Mutating a nanobody against the sulfurtransferase subunit TusB

The starting design is a nanobody (VHH) modelled against TusB, a sulfurtransferase complex subunit from Paraglaciecola. Every structure and binding outcome here is computed rather than measured.

Target: MILHKLSASPFTSTSLIDCLKRAVTTDKILLTQDAIYTCQLKNAEDLLAPFAPIYCINDDLIARGIKLNQQLYQAVDYAHFVELSLTCKQVISW

Starting nanobody: QVKLEESGGGSVQTGGSLRLTCAASGRTSGIWTMGWFRQAPGKEREFVSGILLSLGTTGYADSVKGRFTISRDNAKNTVDLQMNSLKPEDTAIYYCAAREDSSSEPGKVEEIYWGQGTQVTVSS

The two are predicted to dock like this:
């Protein structure tokens, strides 16, 4: 199981698409910083659904005034992020 | 390129306290999270506690919450684990771990570094 950590906006970067080409459905996807804007992509739901839940850093959501679709995305706090960062066998940043 | 050295382990009676220190050396500028794992004989290594170095946010396994406290000193590149109210089930080898950020090289697996471990023994 791999944790895929994204920080760049999907509106300005290919990181999300590159990540999804490599990820398998048992992997975890974590959106941080500007990658949070992924949740505003209506056209991406079919691409993202196999990887649900998509984790989003709660503080980054609040800072950007973004509300989640609870079915696809799950807000996580920094304490959960700390645990994920160390317990996943592999971490890949995009 | 990153070396982790643990210290502070030892033997203590139930209810006692110990403080573990992990010092990171080498190319530490990319390390973004550090933490502690432990492994008891015949068991799998388990997460104990971790900290985000830039923000100072901490995380704990349920089994140690309220008894253990992790803290950092970014100037020294150290993290400490203060272990209070120790129980015999806390007996284990404690390992420091650190994860290096790879966002400057997208698609690269982030390196994880491990210390050699320090023994903690809690007698009844």
């Amino acid at each position: 199981m791999i944790l895929h950590k994204l920080s760049a906006s999907p509106f300005t970067s290919t990181s999300l698409i590159d990540c999804l080409k490599r990820a398998v459905t048992t992997d975890k996807i974590l959106l941080t910083q500007d990658a949070i804007y992924t949740c505003q992509l209506k056209n991406a739901e079919d691409l993202l659904a196999p990887f649900a839940p998509i984790y989003c850093i709660n503080d980054d959501l609040i800072a950007r005034g973004i509300k989640l679709n609870q079915q696809l995305y799950q807000a996580v706090d920094y304490a959960h992020f700390v645990e994920l960062s160390l317990t996943c066998k592999q971490v890949i940043s995009w | 390129q990153v070396k982790l050295e643990e210290s502070g382990g030892g033997s203590v009676q139930t209810g006692g306290s110990l403080r573990l220190t992990c010092a990171a050396s080498g190319r530490t500028s990319g390390i973004w999270t550090m933490g502690w794992f432990r492994q008891a004989p015949g068991k799998e290594r388990e997460f104990v506690s971790g900290i985000l170095l830039s923000l100072g946010t901490t995380g704990y396994a349920d089994s140690v919450k309220g008894r253990f406290t992790i803290s950092r000193d970014n100037a020294k590149n150290t993290v400490d684990l203060q272990m209070n109210s120790l129980k015999p089930e806390d007996t284990a080898i404690y390992y420091c771990a650190a994860r290096e950020d790879s966002s400057s090289e997208p698609g690269k697996v982030e390196e994880i570094y491990w210390g050699q471990g320090t023994q903690v023994t809690v007698s009844s």

Residues are numbered sequentially along each chain, not by an antibody scheme. The nanobody covers a TusB helix spanning Y78 to T87 and the strand that follows, Q90 to S93. CDR1, CDR2 and framework residues F37 and F47 rest on the helix. CDR3 runs beside the strand, pairing with its backbone and forming salt bridges to TusB K5. All mutations are in the nanobody. Each mutant is made from the current lead and compared with it, and its mutations are dropped unless it takes over.

1. T57->W changes a CDR2 residue that rests on TusB Y78. Predicted affinity is higher, and this mutant becomes the current lead. W57 lies against both Y78 and F81 of the target, although nanobody L55 loses its contact with Y78. A largely nonpolar side chain probably suits this aromatic patch better than threonine with its hydroxyl.

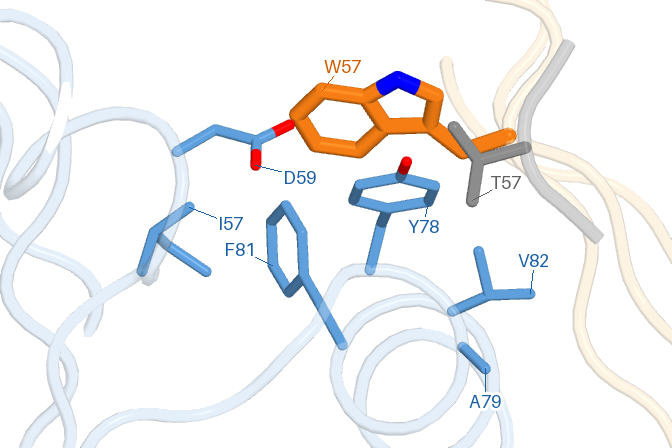
T57->W near TusB Y78, F81 and V82, with the old side chain gray, the new one orange and target residues blue. Each close-up shows one of several predicted models, with close polar atoms joined by dashes; the text goes by what most predictions agree on, which may be fewer bonds.

2. G59->N alters a CDR2 glycine that grazes TusB A79 and V82, while P106->G removes a CDR3 proline lying against TusB W94. The pair is expected to reduce affinity sharply. No reliable complex emerges. Asparagine may crowd the helix, or glycine may loosen the loop, but the effects cannot be separated.

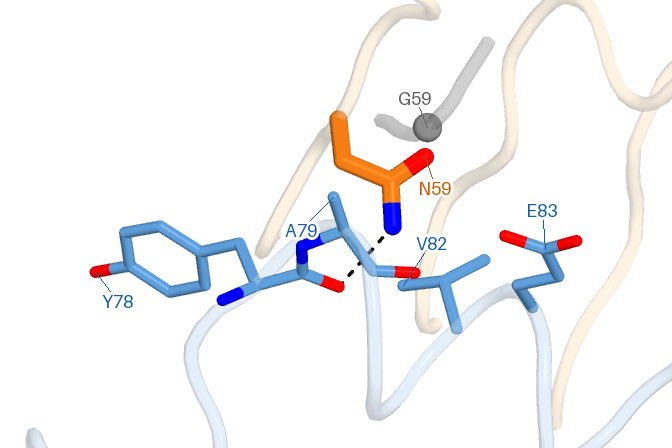
G59->N beside TusB Y78, A79, V82 and E83.

3. K108->Y replaces a CDR3 lysine that only brushes TusB V91, I92 and S93. Predicted affinity is essentially unchanged. The Y108 backbone pairs with that of TusB S93, to which nanobody D101 also gains a hydrogen bond. Backbone pairing needs no particular side chain, so the ring may have little to contribute.

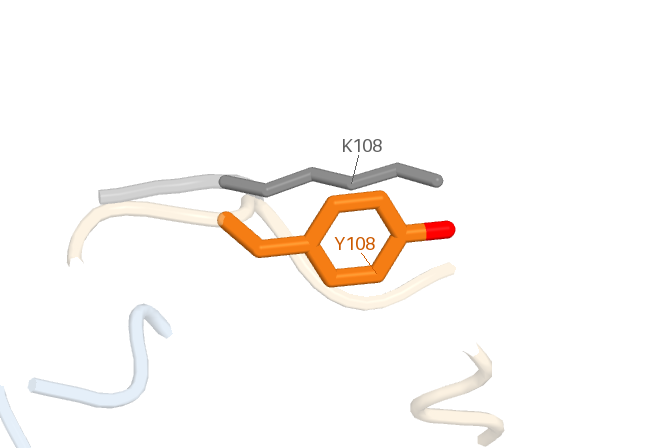
K108->Y, with no target residue close enough to be drawn.

4. L52->Y changes a CDR2 leucine touching TusB F81 and V82, and S103->T a CDR3 serine at the edge of TusB S93. The mutant is predicted to bind about as well as the current lead. Y52 keeps F81 but loses V82, and T103 merely skims target K5, S7, S93 and W94. Neither larger side chain appears to find useful new packing.

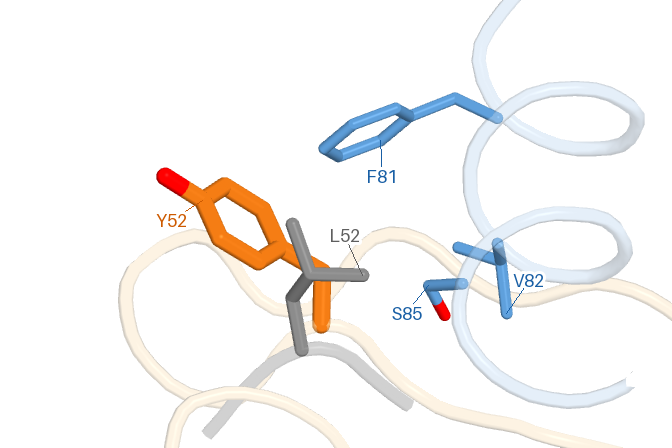
L52->Y near TusB F81, V82 and S85.

5. T33->V alters a CDR1 residue that hydrogen-bonds to TusB S85 and touches S85 and L86. E110->Y replaces a CDR3 glutamate that forms a salt bridge with TusB K5, hydrogen-bonds to S93, and meets V91 through both packing and backbone pairing. Predicted affinity is much higher, and both mutations enter the current lead.

V33 retains the packing without the hydrogen bond, and Y110 retains only the backbone pairing. Elsewhere, nanobody R99, D101 and E111 gain hydrogen bonds to the target's K89 backbone, S93 and Q90, respectively. Valine may suit the nonpolar L86, and removing a charge may let CDR3 settle along the strand, but neither mutation can be credited alone.

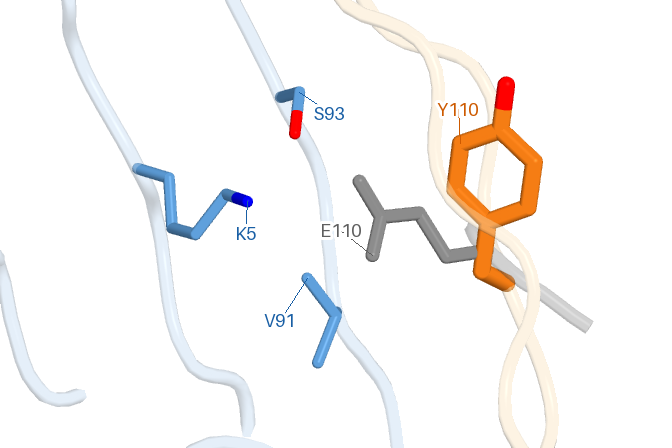
E110->Y beside TusB K5, V91 and S93.

6. G50->V changes a CDR2 glycine in slight contact with TusB V82 and L86. It comes with S103->G and K108->R, at CDR3 positions that graze target S93 and V91 to S93, respectively. The combination is predicted to impair binding severely. The model gives no dependable pose, so crowding of the helix by valine is only one possible cause.

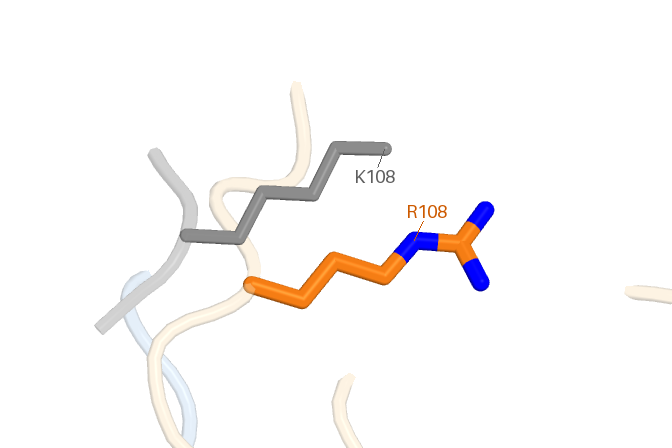
K108->R, with no target residue near enough to be shown.

7. W57->M replaces the ring lying on TusB Y78 and F81. D101->L removes a salt bridge to TusB K5 and a hydrogen bond to S93, and G107->P changes a glycine whose backbone bonds to target R22 and S93. Together they are expected to enhance affinity, and all three pass into the current lead.

M57 keeps Y78, and P107 rests on TusB W94. L101 lies against target F81, S85 and V91 and hydrogen-bonds through its backbone to K5 and S93, while nanobody W32 loses its contacts with K5, F81 and S85. Leucine plausibly fills a nonpolar spot between helix and strand, and proline may stiffen the loop, though their shares of the gain are unknown.

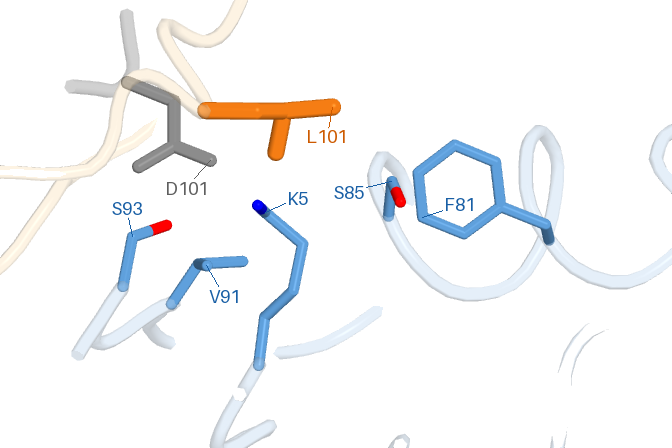
D101->L among TusB K5, F81, S85, V91 and S93.

8. S54->D alters a CDR2 residue with no lasting target contact. In CDR3, V109->T changes a residue against TusB Q90 and I92, and I112->L one against L86. Predicted affinity hardly moves. D54 stays clear of the target, and T109 and L112 keep their predecessors' partners, probably because their sizes are similar. Nanobody L52 gains contact with TusB V82, while L101 loses F81.

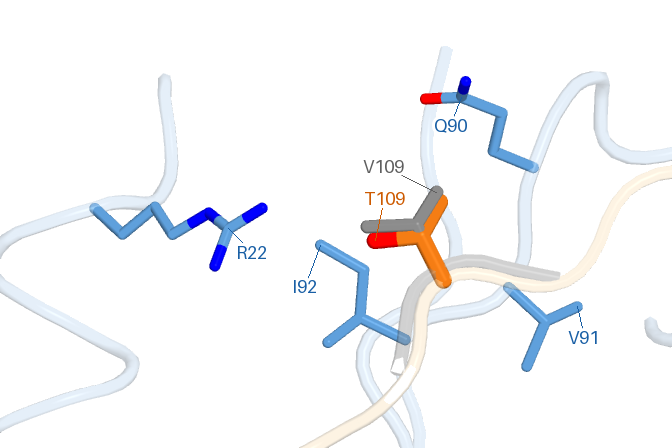
V109->T near TusB R22, Q90, V91 and I92.

9. V109->T and I112->L are now made without the change at 54, again replacing residues that touch TusB Q90, I92 and L86. No real change in affinity is predicted. The packing persists, and T109 adds a hydrogen bond to TusB R22. Such a bond may do little more than replace one made with water.

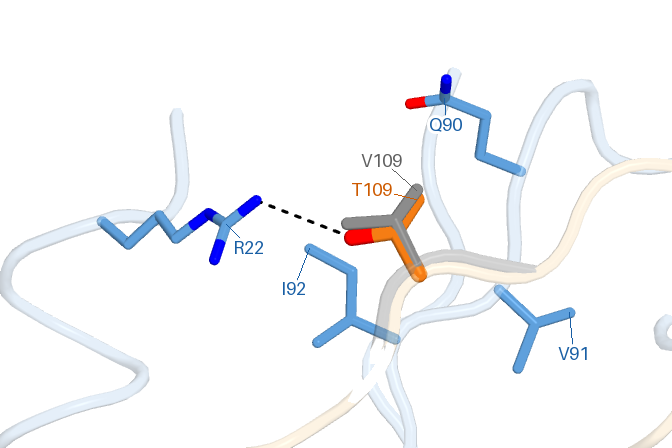
V109->T with TusB R22, Q90, V91 and I92 around it.

10. V33->R changes the valine seated on TusB V82, S85 and L86. S103->N alters a serine now hydrogen-bonded to TusB S7, and K108->T a residue paired with the S93 backbone. Predicted affinity is far lower. No convincing complex forms. A long, charged arginine is plausibly a poor fit against the helix, but the other mutations may contribute.

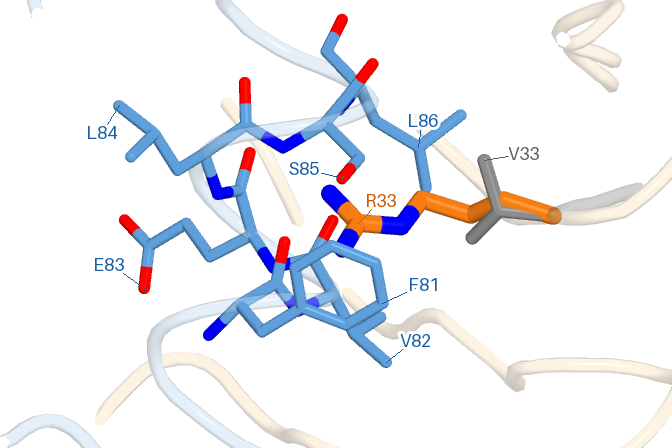
V33->R, overlaid on the current lead's pose, beside TusB F81 to L86.

11. L101->H replaces the leucine that touches TusB F81, S85 and V91 and bonds through its backbone to K5 and S93. This mutation is predicted to impair binding. H101 makes no persistent contact, and nanobody W32 takes up the packing on F81, S85 and V91. Nanobody V109, E111 and I112 also lose packing against target I92, Q90 and L86, respectively. As a single change, this supports the value of leucine here; the more polar, flat histidine seems unable to sit in its place.

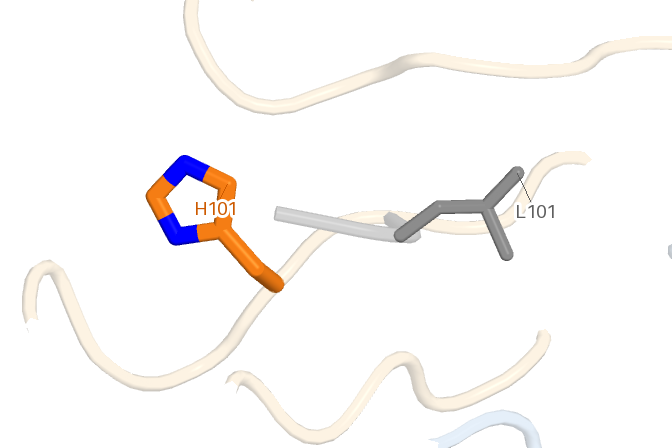
L101->H, with the earlier binder overlaid on the new pose and no target residue close enough to be drawn.

12. I51->L alters a CDR2 residue that brushes TusB V82. L101->M changes the leucine between helix and strand, and P107->K the proline on TusB W94. A large loss of affinity is expected. There is no trustworthy pose to explain it, although replacing both CDR3 residues with more flexible side chains might unsettle the loop.

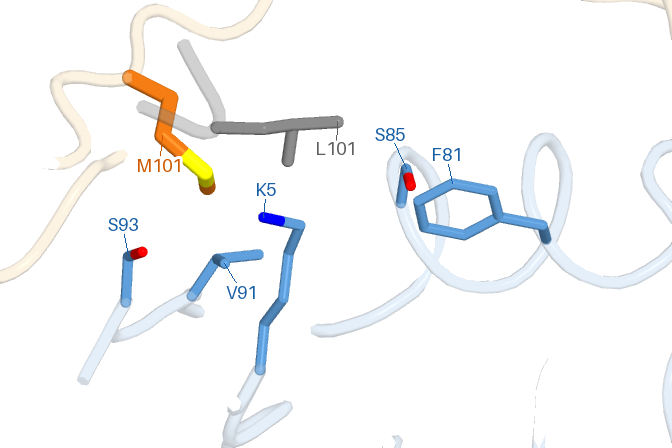
L101->M among TusB K5, F81, S85, V91 and S93.

13. S104->D changes a CDR3 serine grazing TusB S93 and W94, and K108->Y the lysine paired with the S93 backbone. Y110->F removes the hydroxyl from a residue that pairs with the TusB V91 backbone and lies against S93. Predicted affinity is lower. Y108 and F110 preserve those interactions, and D104 has no stable contact, so the contacts leave the loss largely unexplained. K108->Y was neutral in an earlier lead, which casts some suspicion on the new charge or the missing hydroxyl.

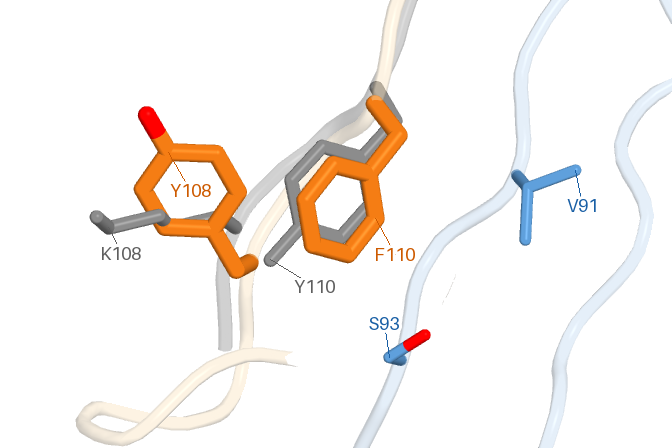
Y110->F and K108->Y near TusB V91 and S93.

14. I31->T changes a CDR1 residue without steady target contact, and I112->L the isoleucine on TusB L86. The pair is predicted to leave binding much as it is. T31 remains off the interface, and L112 still meets L86, which apparently accepts either isomer.

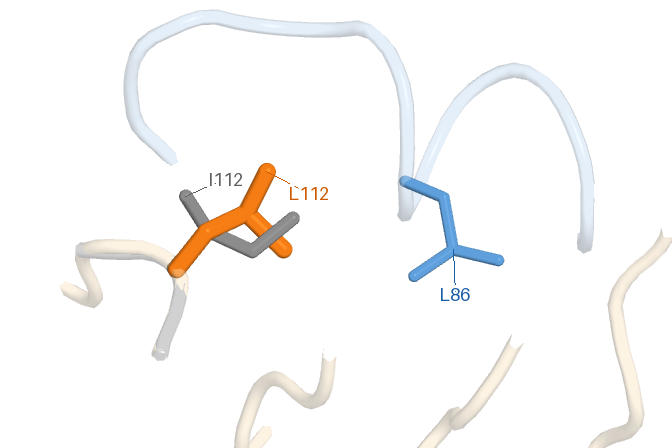
I112->L beside TusB L86.

15. I51->M alters the residue that skims TusB V82, and M57->A shortens the side chain on TusB Y78. Expected affinity stays about the same. M51 still only grazes V82, and even alanine reaches Y78. In this lead, position 57 seems not to need bulk.

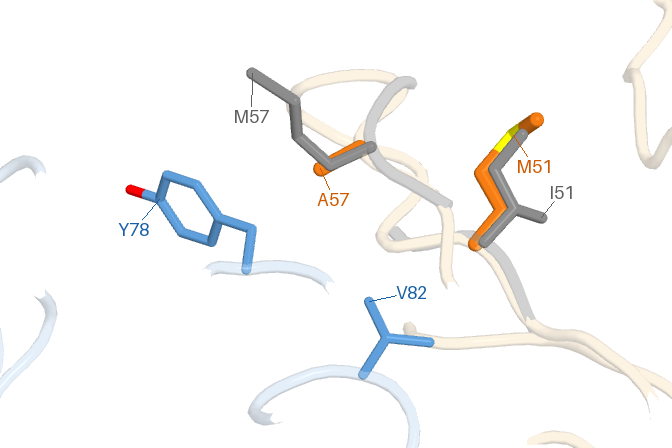
M57->A and I51->M near TusB Y78 and V82.

16. R99->Y replaces a CDR3 arginine that hydrogen-bonds to the backbone of TusB S85, C88 and K89 and lies against Q90 and V91. S103->L changes the serine bonded to TusB S7, and S104->G the one grazing S93 and W94. These mutations are predicted to impair binding greatly. No credible pose results. Tyrosine cannot reproduce arginine's spread of hydrogen-bond donors at the helix end, a likely cause that this mutant does not isolate.

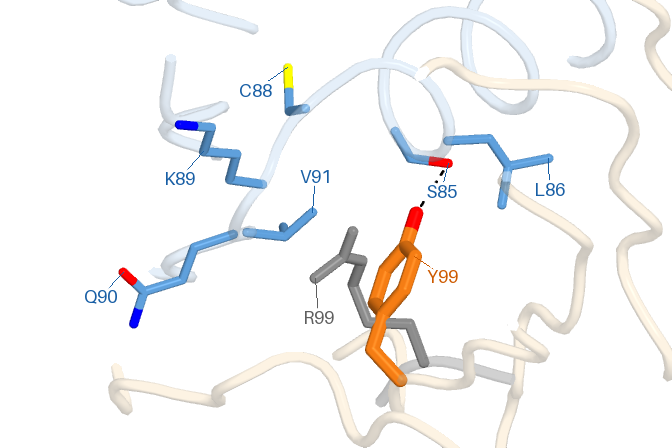
R99->Y near TusB S85, L86 and C88 to V91.

The best design overall is mutant 7. It differs from the start by T33->V, T57->M, D101->L, G107->P and E110->Y, and has a confidently modelled interface and much higher predicted affinity.

Final nanobody: QVKLEESGGGSVQTGGSLRLTCAASGRTSGIWVMGWFRQAPGKEREFVSGILLSLGMTGYADSVKGRFTISRDNAKNTVDLQMNSLKPEDTAIYYCAARELSSSEPPKVYEIYWGQGTQVTVSS

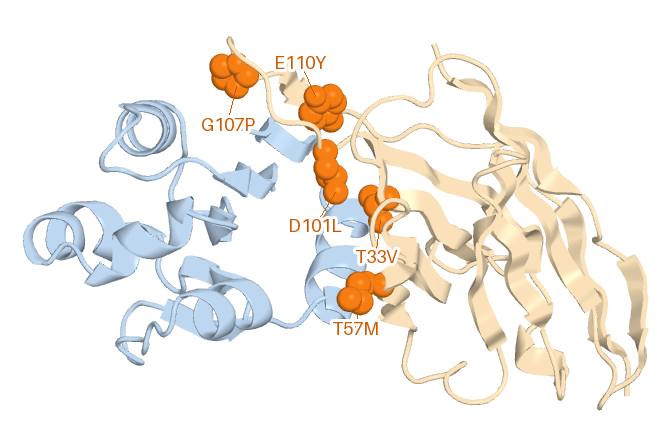
The final complex, with TusB pale blue, the nanobody pale orange and side chains that differ from the start as orange spheres.

Against the TusB helix, the predictions favor nonpolar side chains: a compact valine at nanobody position 33, the framework phenylalanines at 37 and 47, and a nonpolar residue of almost any size at 57. Between helix and strand they favor leucine at 101, the best-isolated preference in CDR3, and they support keeping R99 to bond with the target backbone. Along the strand, they favor backbone pairing through 108 and 110, with tyrosine at 110 and proline at 107 against TusB W94, although both arrived alongside other mutations. Salt bridges to TusB K5 appear dispensable, and positions 109 and 112 tolerate similarly sized replacements.

The predictions argue directly against histidine at 101. More tentatively, since the evidence comes from combined mutations, they disfavor arginine at 33, enlarging G50 or G59, and giving up R99 or either proline at 106 and 107.